# Designing a minibinder against a Nostoc CAP domain

The target is a CAP domain-containing protein from the cyanobacterium Nostoc.

Target sequence: MIKRTIYGVALGTIVLSSGAIATPVTNSTFTPVSSSISSDAFKIAASSINTTALEQSVFNQINSYRTSQRLPALTRNSAIDNQARIHSQNMASGKVPFGHTGFSQRIQAIGISYTSAGENVAYNQGSTDPATTAVQGWLKSPGHLANIRGNFNKTGIGVASNSAGKVYFTQIFLR

Its site comprises a strand running from Thr115 to Asn124, a loop from Pro97 to Thr101, and helices bearing Phe103 and His144. The 65-residue binder lays its third strand alongside the target's strand, with its helix and first strand nearby.

Starting binder: MRKVRLRLSWYRGDEDDDYLIYSSDVEGYFSDDDMDDYIDRHDKKAEEYFNSGFMSASYFEEFLD

The two are predicted to dock like this:
């Protein structure tokens, strides 16, 4: 039996995910008011997501966790960020399946010599704080936590969303 | 070929239940193509077990030589 995964979204997204409830008049988050939420509404929501801010939030939270555990902070690297963004974009558009396919090409394109590497991916939908949702899910999963606690010194984060309102995260770790 | 350790895991959850679906942790001699094949086969196999609204996956490789 392999370890249980915890989703950090389930309780906080009822207003966003319930298809039967009318939205509030001044709603800064998207709530499904029934089964009537259209693909156009999701496209609008996806276009309002600030992926750069979400990338920074993931980086900050991961390093906060690492320093709280007396682990060295990771250095953010723009070449790693770029490849992580491309992978998230490819998953969000459906160009590649969710997962790690193409990892060797991403690492080769980064062009940094390494002895170990890790990759955490996730997606969520309907979260009011998608970055925290992703990080909290990773921290509660042993496989992802092993990467977060790993003997790495460099990281990069890429975030992308699609017209369905799914937000995809890729974090790459190198040593 | 290099001696490496590879680890890949997939898991999902939902409102009522969450569980890990697939995990592999191996050590051996792999070429770059062998490592790509490992990822592709295990991602595809794990994907066959589940399709849900929230998914998460992790991968790790380390050169031991």
């Amino acid at each position: 039996m392999i370890k249980r995964t915890i989703y950090g979204v389930a309780l906080g997204t009822i207003v966003l995910s319930s298809g039967a409830i009318a939205t509030p008049v001044t709603n800064s988050t998207f709530t499904p008011v029934s089964s009537s939420i259209s693909s156009d509404a999701f496209k609008i929501a996806a276009s309002s997501i600030n992926t750069t801010a979400l990338e920074q939030s993931v980086f900050n939270q991961i390093n906060s966790y690492r320093t709280s555990q007396r682990l060295p902070a990771l250095t953010r690297n723009s070449a790693i960020d770029n490849q992580a963004r491309i992978h998230s974009q490819n998953m969000a558009s459906g160009k590649v399946p969710f997962g790690h396919t193409g990892f060797s090409q991403r690492i080769q394109a980064i062009g940094i010599s390494y002895t170990s590497a890790g990759e955490n991916v996730a997606y969520n939908q309907g979260s009011t704080d998608p970055a925290t949702t992703a990080v909290q899910g990773w921290l509660k999963s042993p496989g992802h936590l092993a990467n977060i606690r790993g003997n790495f010194n460099k990281t990069g984060i890429g975030v992308a969303s699609n017209s369905a309102g799914k937000v995809y995260f890729t974090q790459i770790f190198l040593r | 070929m290099r001696k490496v350790r590879l680890r890949l895991s997939w898991y999902r959850g939902d409102e009522d239940d969450d569980y890990l679906i697939y995990s592999s942790d191996v050590e051996g001699y792999f070429s770059d193509d062998d490592m790509d094949d490992y990822i592709d086969r295990h991602d595809k196999k794990a994907e066959e077990y589940f399709n849900s609204g929230f998914m998460s996956a992790s991968y790790f490789e380390e050169f031991l030589d």

All structures and outcomes here come from computational predictions assessed at the interface, not from measurements. Each mutant is compared with the parent, the best design so far. Mutations are always in the binder, and residues numbered above 65 belong to the target.

## The helix and the Pro97 loop

With Asp43→Arg, the binder is predicted to bind far more avidly. This helix aspartate rests on Gly99 and hydrogen-bonds to the backbone of His100 and Thr101. Arginine instead lies against Pro97 and bonds to the Phe98 backbone, while the binder shifts and Arg7 loses its bond to Asn147. A long side chain with a hydrogen-bond donor at its tip probably suits this loop. The mutant becomes the parent.

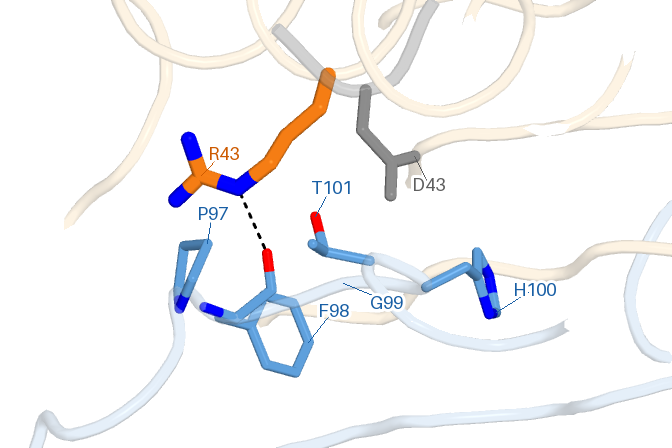
Asp43→Arg beside target residues Pro97 to Thr101, with the old side chain gray, the new one orange and the target's residues blue. Each close-up shows one of several predicted models, with close polar atoms joined by dashes; the text counts only contacts that most of the models share.

## The strands and their surroundings

Tyr11→Ser with Ser56→Val lowers predicted affinity. On the first strand, position 11 trades ring packing on Ser141 for a hydrogen bond. On the third, Val56 adds contact with Trp138 but cannot keep serine's bond to His144. Arg43 also loses its Phe98 bond. Either substitution could be responsible, and the parent stays.

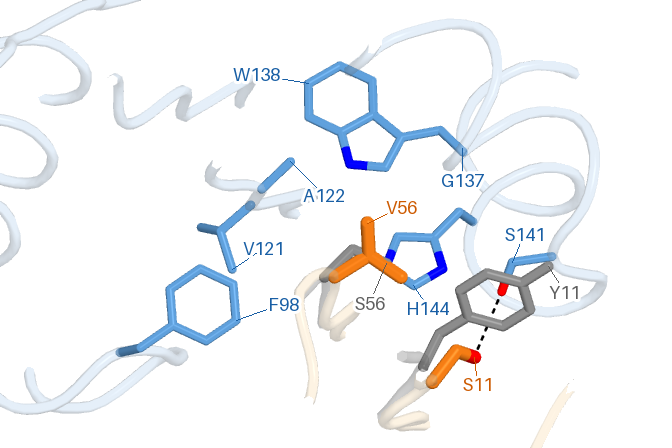
Ser56→Val and Tyr11→Ser with the target's Ala122, Trp138, Ser141 and His144.

Should Asp14→Asn be made, recognition is expected to continue essentially unaltered. Neither residue at this loop position makes steady contact with the target, so the charge probably matters little. The mutation is dropped.

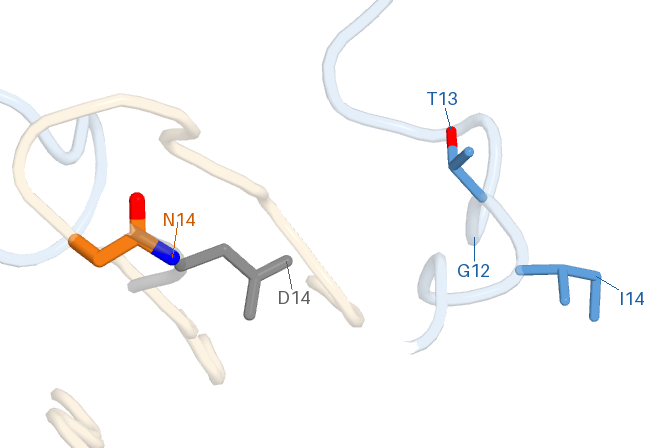
Asp14→Asn with the target's Gly12, Thr13 and Ile14.

What Phe50→Leu with Ser58→Phe does to predicted binding is weaken it greatly, leaving no reliable docked structure. In the parent, loop residue Phe50 only grazes Phe98, whereas Ser58 sits against His144 and bonds through its backbone to His100 and His144. Crowding by a ring at 58 is plausible, though the pair is not separated.

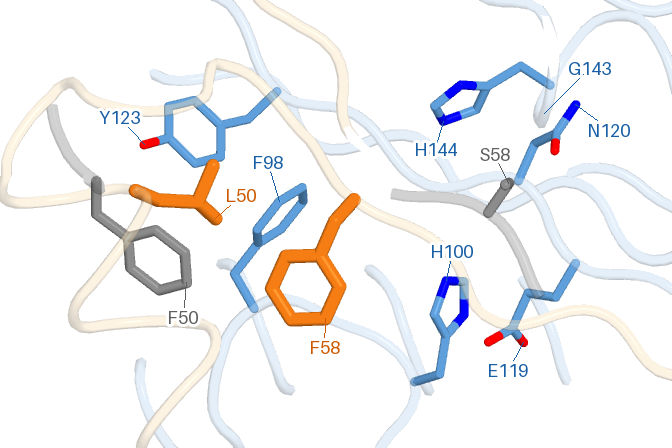
Ser58→Phe and Phe50→Leu laid onto the parent's pose, with the target's Phe98, His100 and His144.

With Ser24→Thr, the modelled binder holds the target much as before. This second-strand position has no lasting target contact with or without the extra methyl group, and the parent is retained.

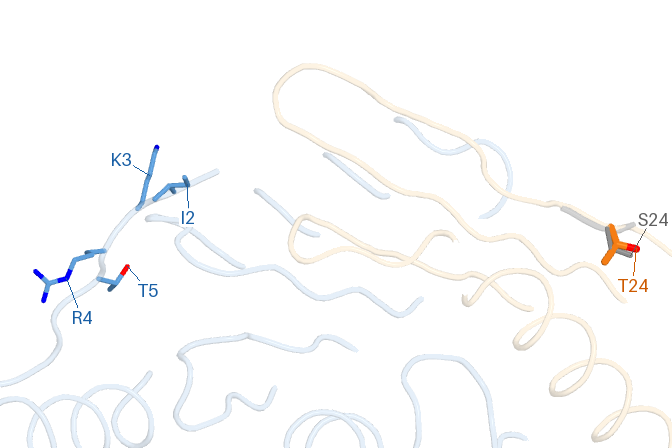
Ser24→Thr with target residues Ile2 to Thr5.

Ala57→Val with Glu62→Pro sends predicted affinity sharply down, and no credible complex forms. Both lie in the third strand, where Ala57 nestles against His100 and pairs with Val121, and Glu62 rests on Ser116. Valine may be too bulky, and proline, lacking a backbone NH, tends to disrupt strands. Either could suffice.

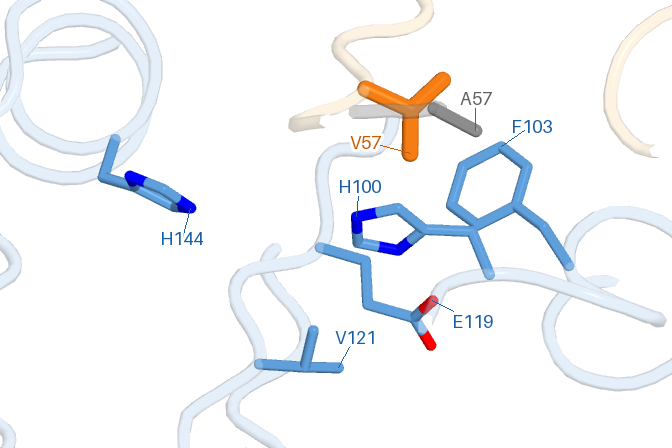
Ala57→Val with the target's His100, Val121 and His144.

## The helix and neighboring loops

Should Phe50→Tyr be made, predicted recognition stays about level. The faint touch on Phe98 disappears, Tyr11 gains packing, and Arg43 bonds to Thr101 instead of Phe98. These exchanges seem to balance, and the mutation is not kept.

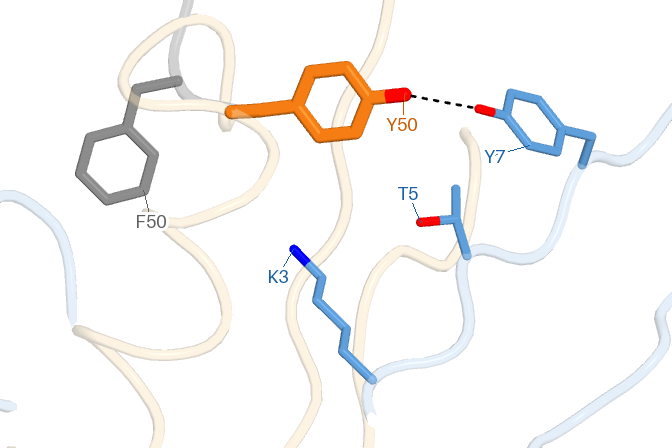
Phe50→Tyr with the target's Lys3, Thr5 and Tyr7, the parent laid onto the new pose.

Tyr38→Met leaves computed binding roughly as it is, so the parent stands. Neither helix residue steadily touches the target. Phe50 and Phe54 gain packing while Asp40 and Arg43 lose hydrogen bonds, which suggests that arginine's advantage does not rest on its Phe98 bond alone.

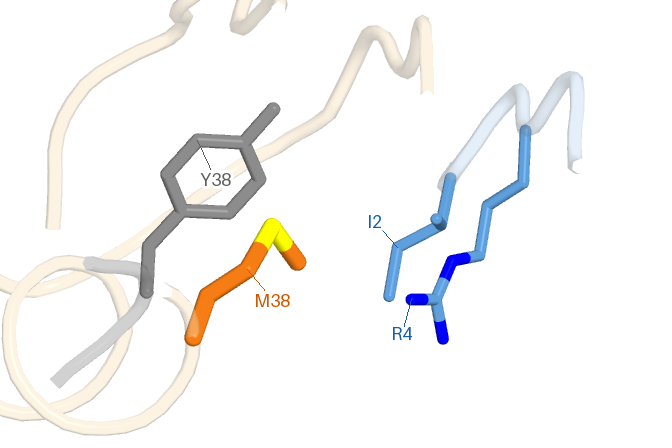
Tyr38→Met with the target's Ile2 and Arg4.

With Glu15→Ala and Met35→Lys, the binder is predicted to bind more avidly. Loop position 15 stays out of contact, and helix position 35 goes from no steady contact to brushing Tyr114. The binder resettles: Tyr11 gains Pro142, His144 and a bond to the Gly143 backbone, while Met55 loses its backbone pairing with Tyr123. The mutated residues' own contacts explain little, so the benefit may be indirect. Both mutations pass into the new parent.

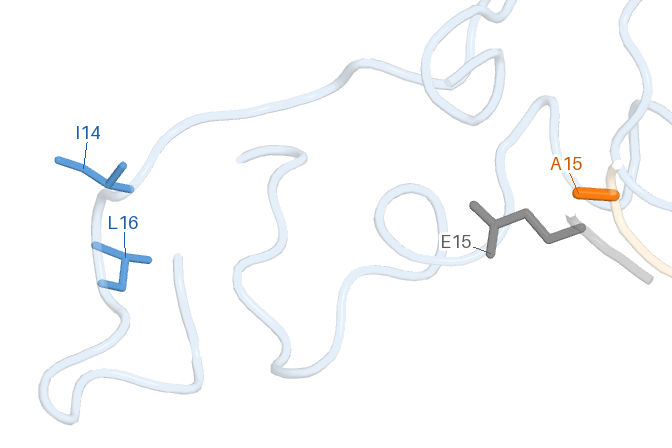
Glu15→Ala with the target's Ile14 and Leu16.

For Asp32→Phe, predicted affinity is flat. This helix position exchanges a hydrogen bond to Gln108 for packing on Ser104, and Asp40 loses its bond to Thr101. The new packing may offset the losses, but the parent is unchanged.

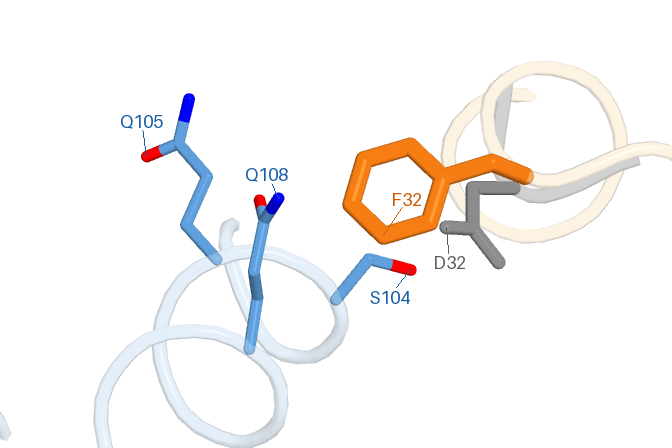
Asp32→Phe with the target's Ser104, Gln105 and Gln108, the parent laid onto the new pose.

Should Leu8→Ile accompany Asp32→Phe, recognition is expected to deteriorate. Ile8, on the first strand, meets His100 where the parent's leucine has no steady contact, while Phe32 gives up the Gln108 bond and only skims Ser104 and Gln108. Since Phe32 alone is neutral, the cost probably comes from the isoleucine or the combination.

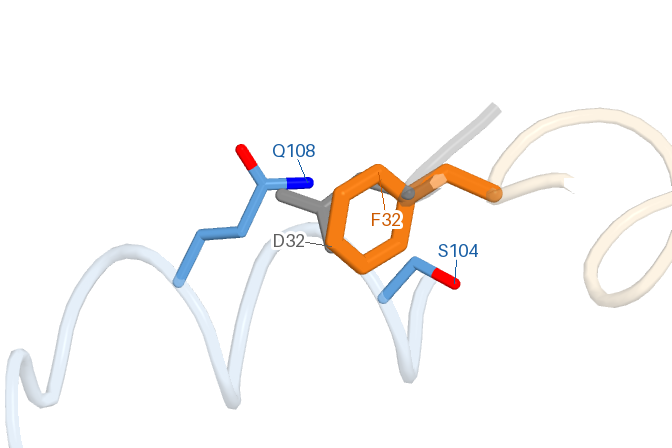
Asp32→Phe with the target's Ser104 and Gln108.

## The paired strand and its flanks

Asp18→Gln with Phe60→Ser makes little difference to modelled binding and is set aside. On the second strand, a hydrogen bond to Ser141 gives way to packing on Gly137, Lys140 and Ser141. On the third, serine loses the ring's contacts with Ser116 and Phe152. The ring may be dispensable, or glutamine may compensate.

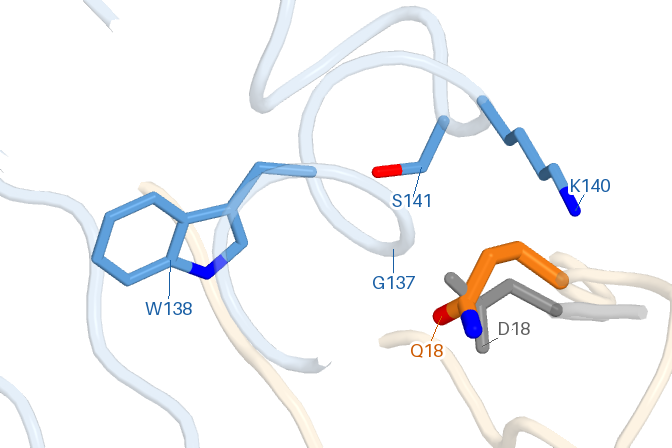
Asp18→Gln with the target's Gly137, Trp138, Lys140 and Ser141.

With Asp32→Asn and Glu62→Asp, the binder may well bind less avidly, according to the prediction. Asn32 rests on Ser104 instead of bonding to Gln108. The shorter Asp62 hydrogen-bonds to Ser116 instead of packing on it, and Phe60 loses Ser116 too. As position 32 tolerates losing its bond with phenylalanine, disturbed packing around Ser116 is a plausible, unproven cause.

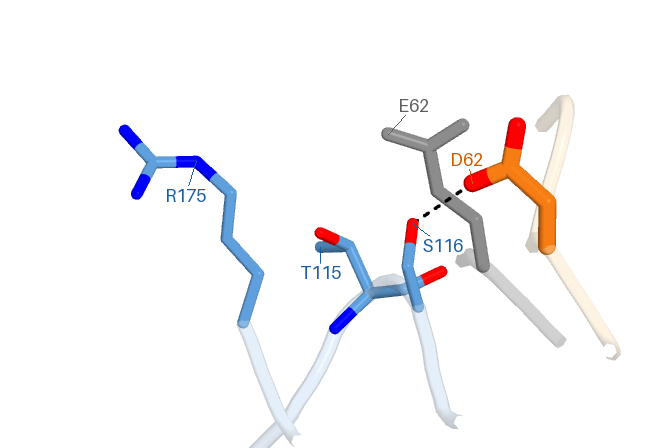
Glu62→Asp with the target's Thr115, Ser116 and Arg175.

Tyr59→Lys with Glu61→Tyr brings a steep fall in predicted affinity, with no dependable binding pose. In the parent, Tyr59 covers His100 and Phe103 and pairs with Glu119. Glu61 lies on Phe103 and Tyr114, bonds to Tyr114 and pairs with Ala117. Replacing a ring with a charge, and a flexible acid with a ring, probably spoils this fit.

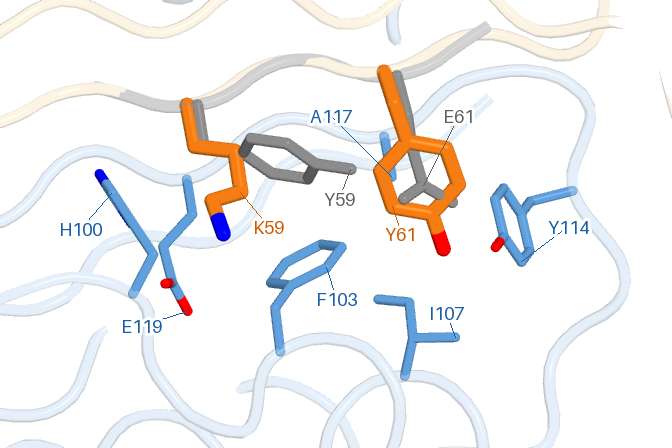
Tyr59→Lys and Glu61→Tyr laid onto the parent's pose, with the target's His100, Phe103, Tyr114 and Glu119.

Should Lys35→Thr and Arg43→Leu be made in the helix, recognition is expected to deteriorate greatly. Thr35 loses the light touch on Tyr114, as Glu61 loses its packing there. Leu43 still reaches Pro97, but its side chain cannot hydrogen-bond. This fits a preference for long, polar residues at these positions, without showing which matters more.

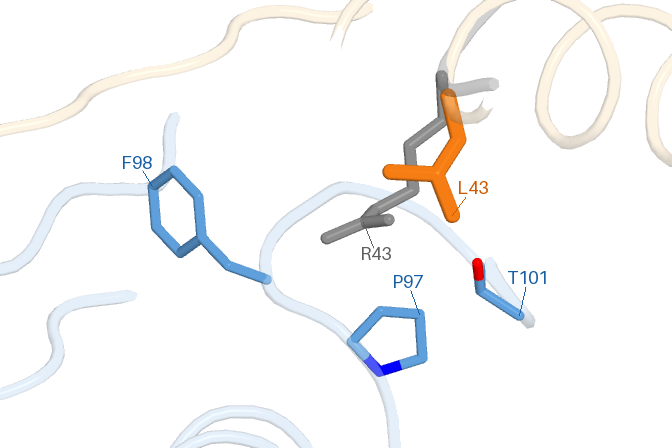
Arg43→Leu with the target's Pro97, Phe98 and Thr101, the parent laid onto the new pose.

What Met55→Leu with Glu61→Gln does to computed binding is weaken it severely. Leu55 keeps Phe98 and Tyr123 and restores backbone pairing with Tyr123, but Gly53 and Phe54 lose their hold on that tyrosine. Gln61 keeps its hydrogen bonds yet no longer packs on Tyr114. Both ends of the strand seem to loosen, though the contacts only partly explain so large a drop.

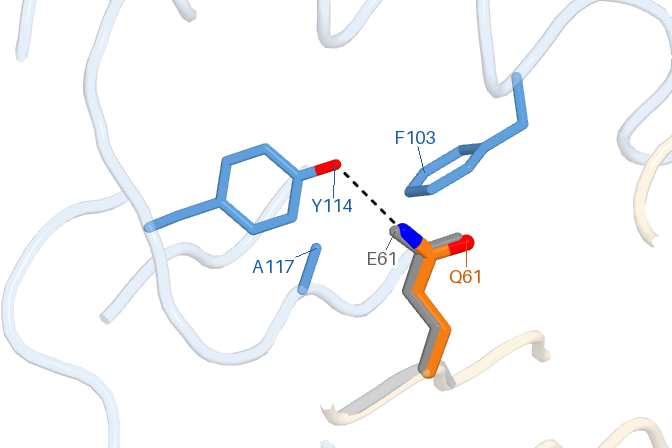
Glu61→Gln with the target's Phe103, Tyr114 and Ala117.

With Ser9→Gln and Phe60→Tyr, predicted binding is much as before, and the parent remains. On the first strand, glutamine turns a slight touch on Gly143 into a bond to its backbone. Tyr60 preserves the packing on Ser116 and Phe152, and Arg7 regains Asn147. Extra hydrogen bonds need not help, perhaps because they replace bonds to water.

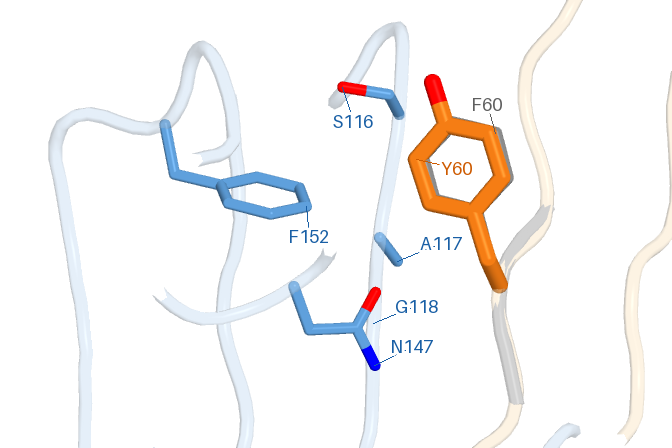
Phe60→Tyr with the target's Ser116, Asn147 and Phe152, the parent laid onto the new pose.

Lys35→Asn with Phe54→Ala lowers predicted affinity drastically. Asn35 has no steady contact where lysine brushes Tyr114. At the start of the third strand, Phe54 spreads over Tyr123, Asn124 and Gln125, whereas alanine scarcely reaches Phe98 and Tyr123. Met55 also loses Phe98. The missing ring is a likely cause, although the lysine's loss may contribute.

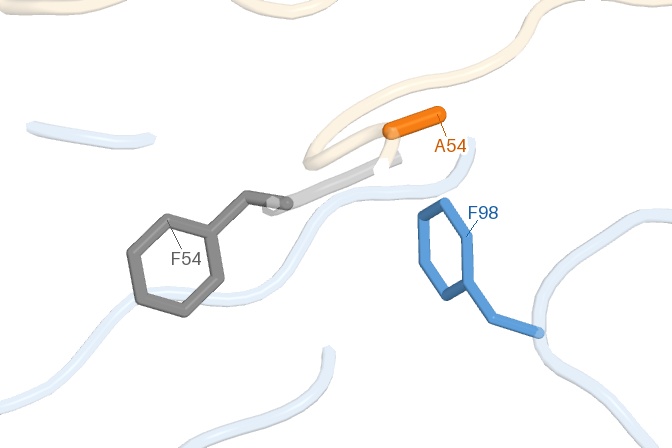
Phe54→Ala with the target's Phe98, the parent laid onto the new pose.

## What the target wants

The best design carries Glu15→Ala, Met35→Lys and Asp43→Arg. Its interface is confidently modelled, and it is predicted to bind far better than the starting binder.

Final binder: MRKVRLRLSWYRGDADDDYLIYSSDVEGYFSDDDKDDYIDRHRKKAEEYFNSGFMSASYFEEFLD

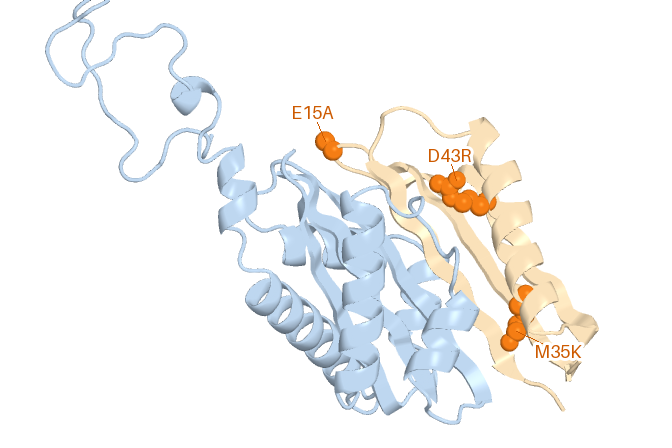
The final complex, with the target pale blue, the binder pale orange and side chains that differ from the start as orange spheres.

The predictions favor an unbroken binder strand whose residues 57, 59, 61 and 63 pair with the target's Val121, Glu119, Ala117 and Thr115. Along it, they favor a ring at 54 and methionine at 55 against Tyr123, small side chains from 56 to 58 near His100 and His144, tyrosine at 59 over His100 and Phe103, and glutamate at 61 and 62. Beside it, they favor arginine at 43 on the Pro97 loop, tyrosine at 11 near His144, and Lys35 together with Ala15.

Only Arg43 is a benefit shown by a single mutation; the other preferences are inferred from pairs. Positions 14, 24, 32, 38, 50 and 60 tolerate at least some change. The models argue against proline in the paired strand, bulk at its center, and lost packing around Tyr114 and Tyr123.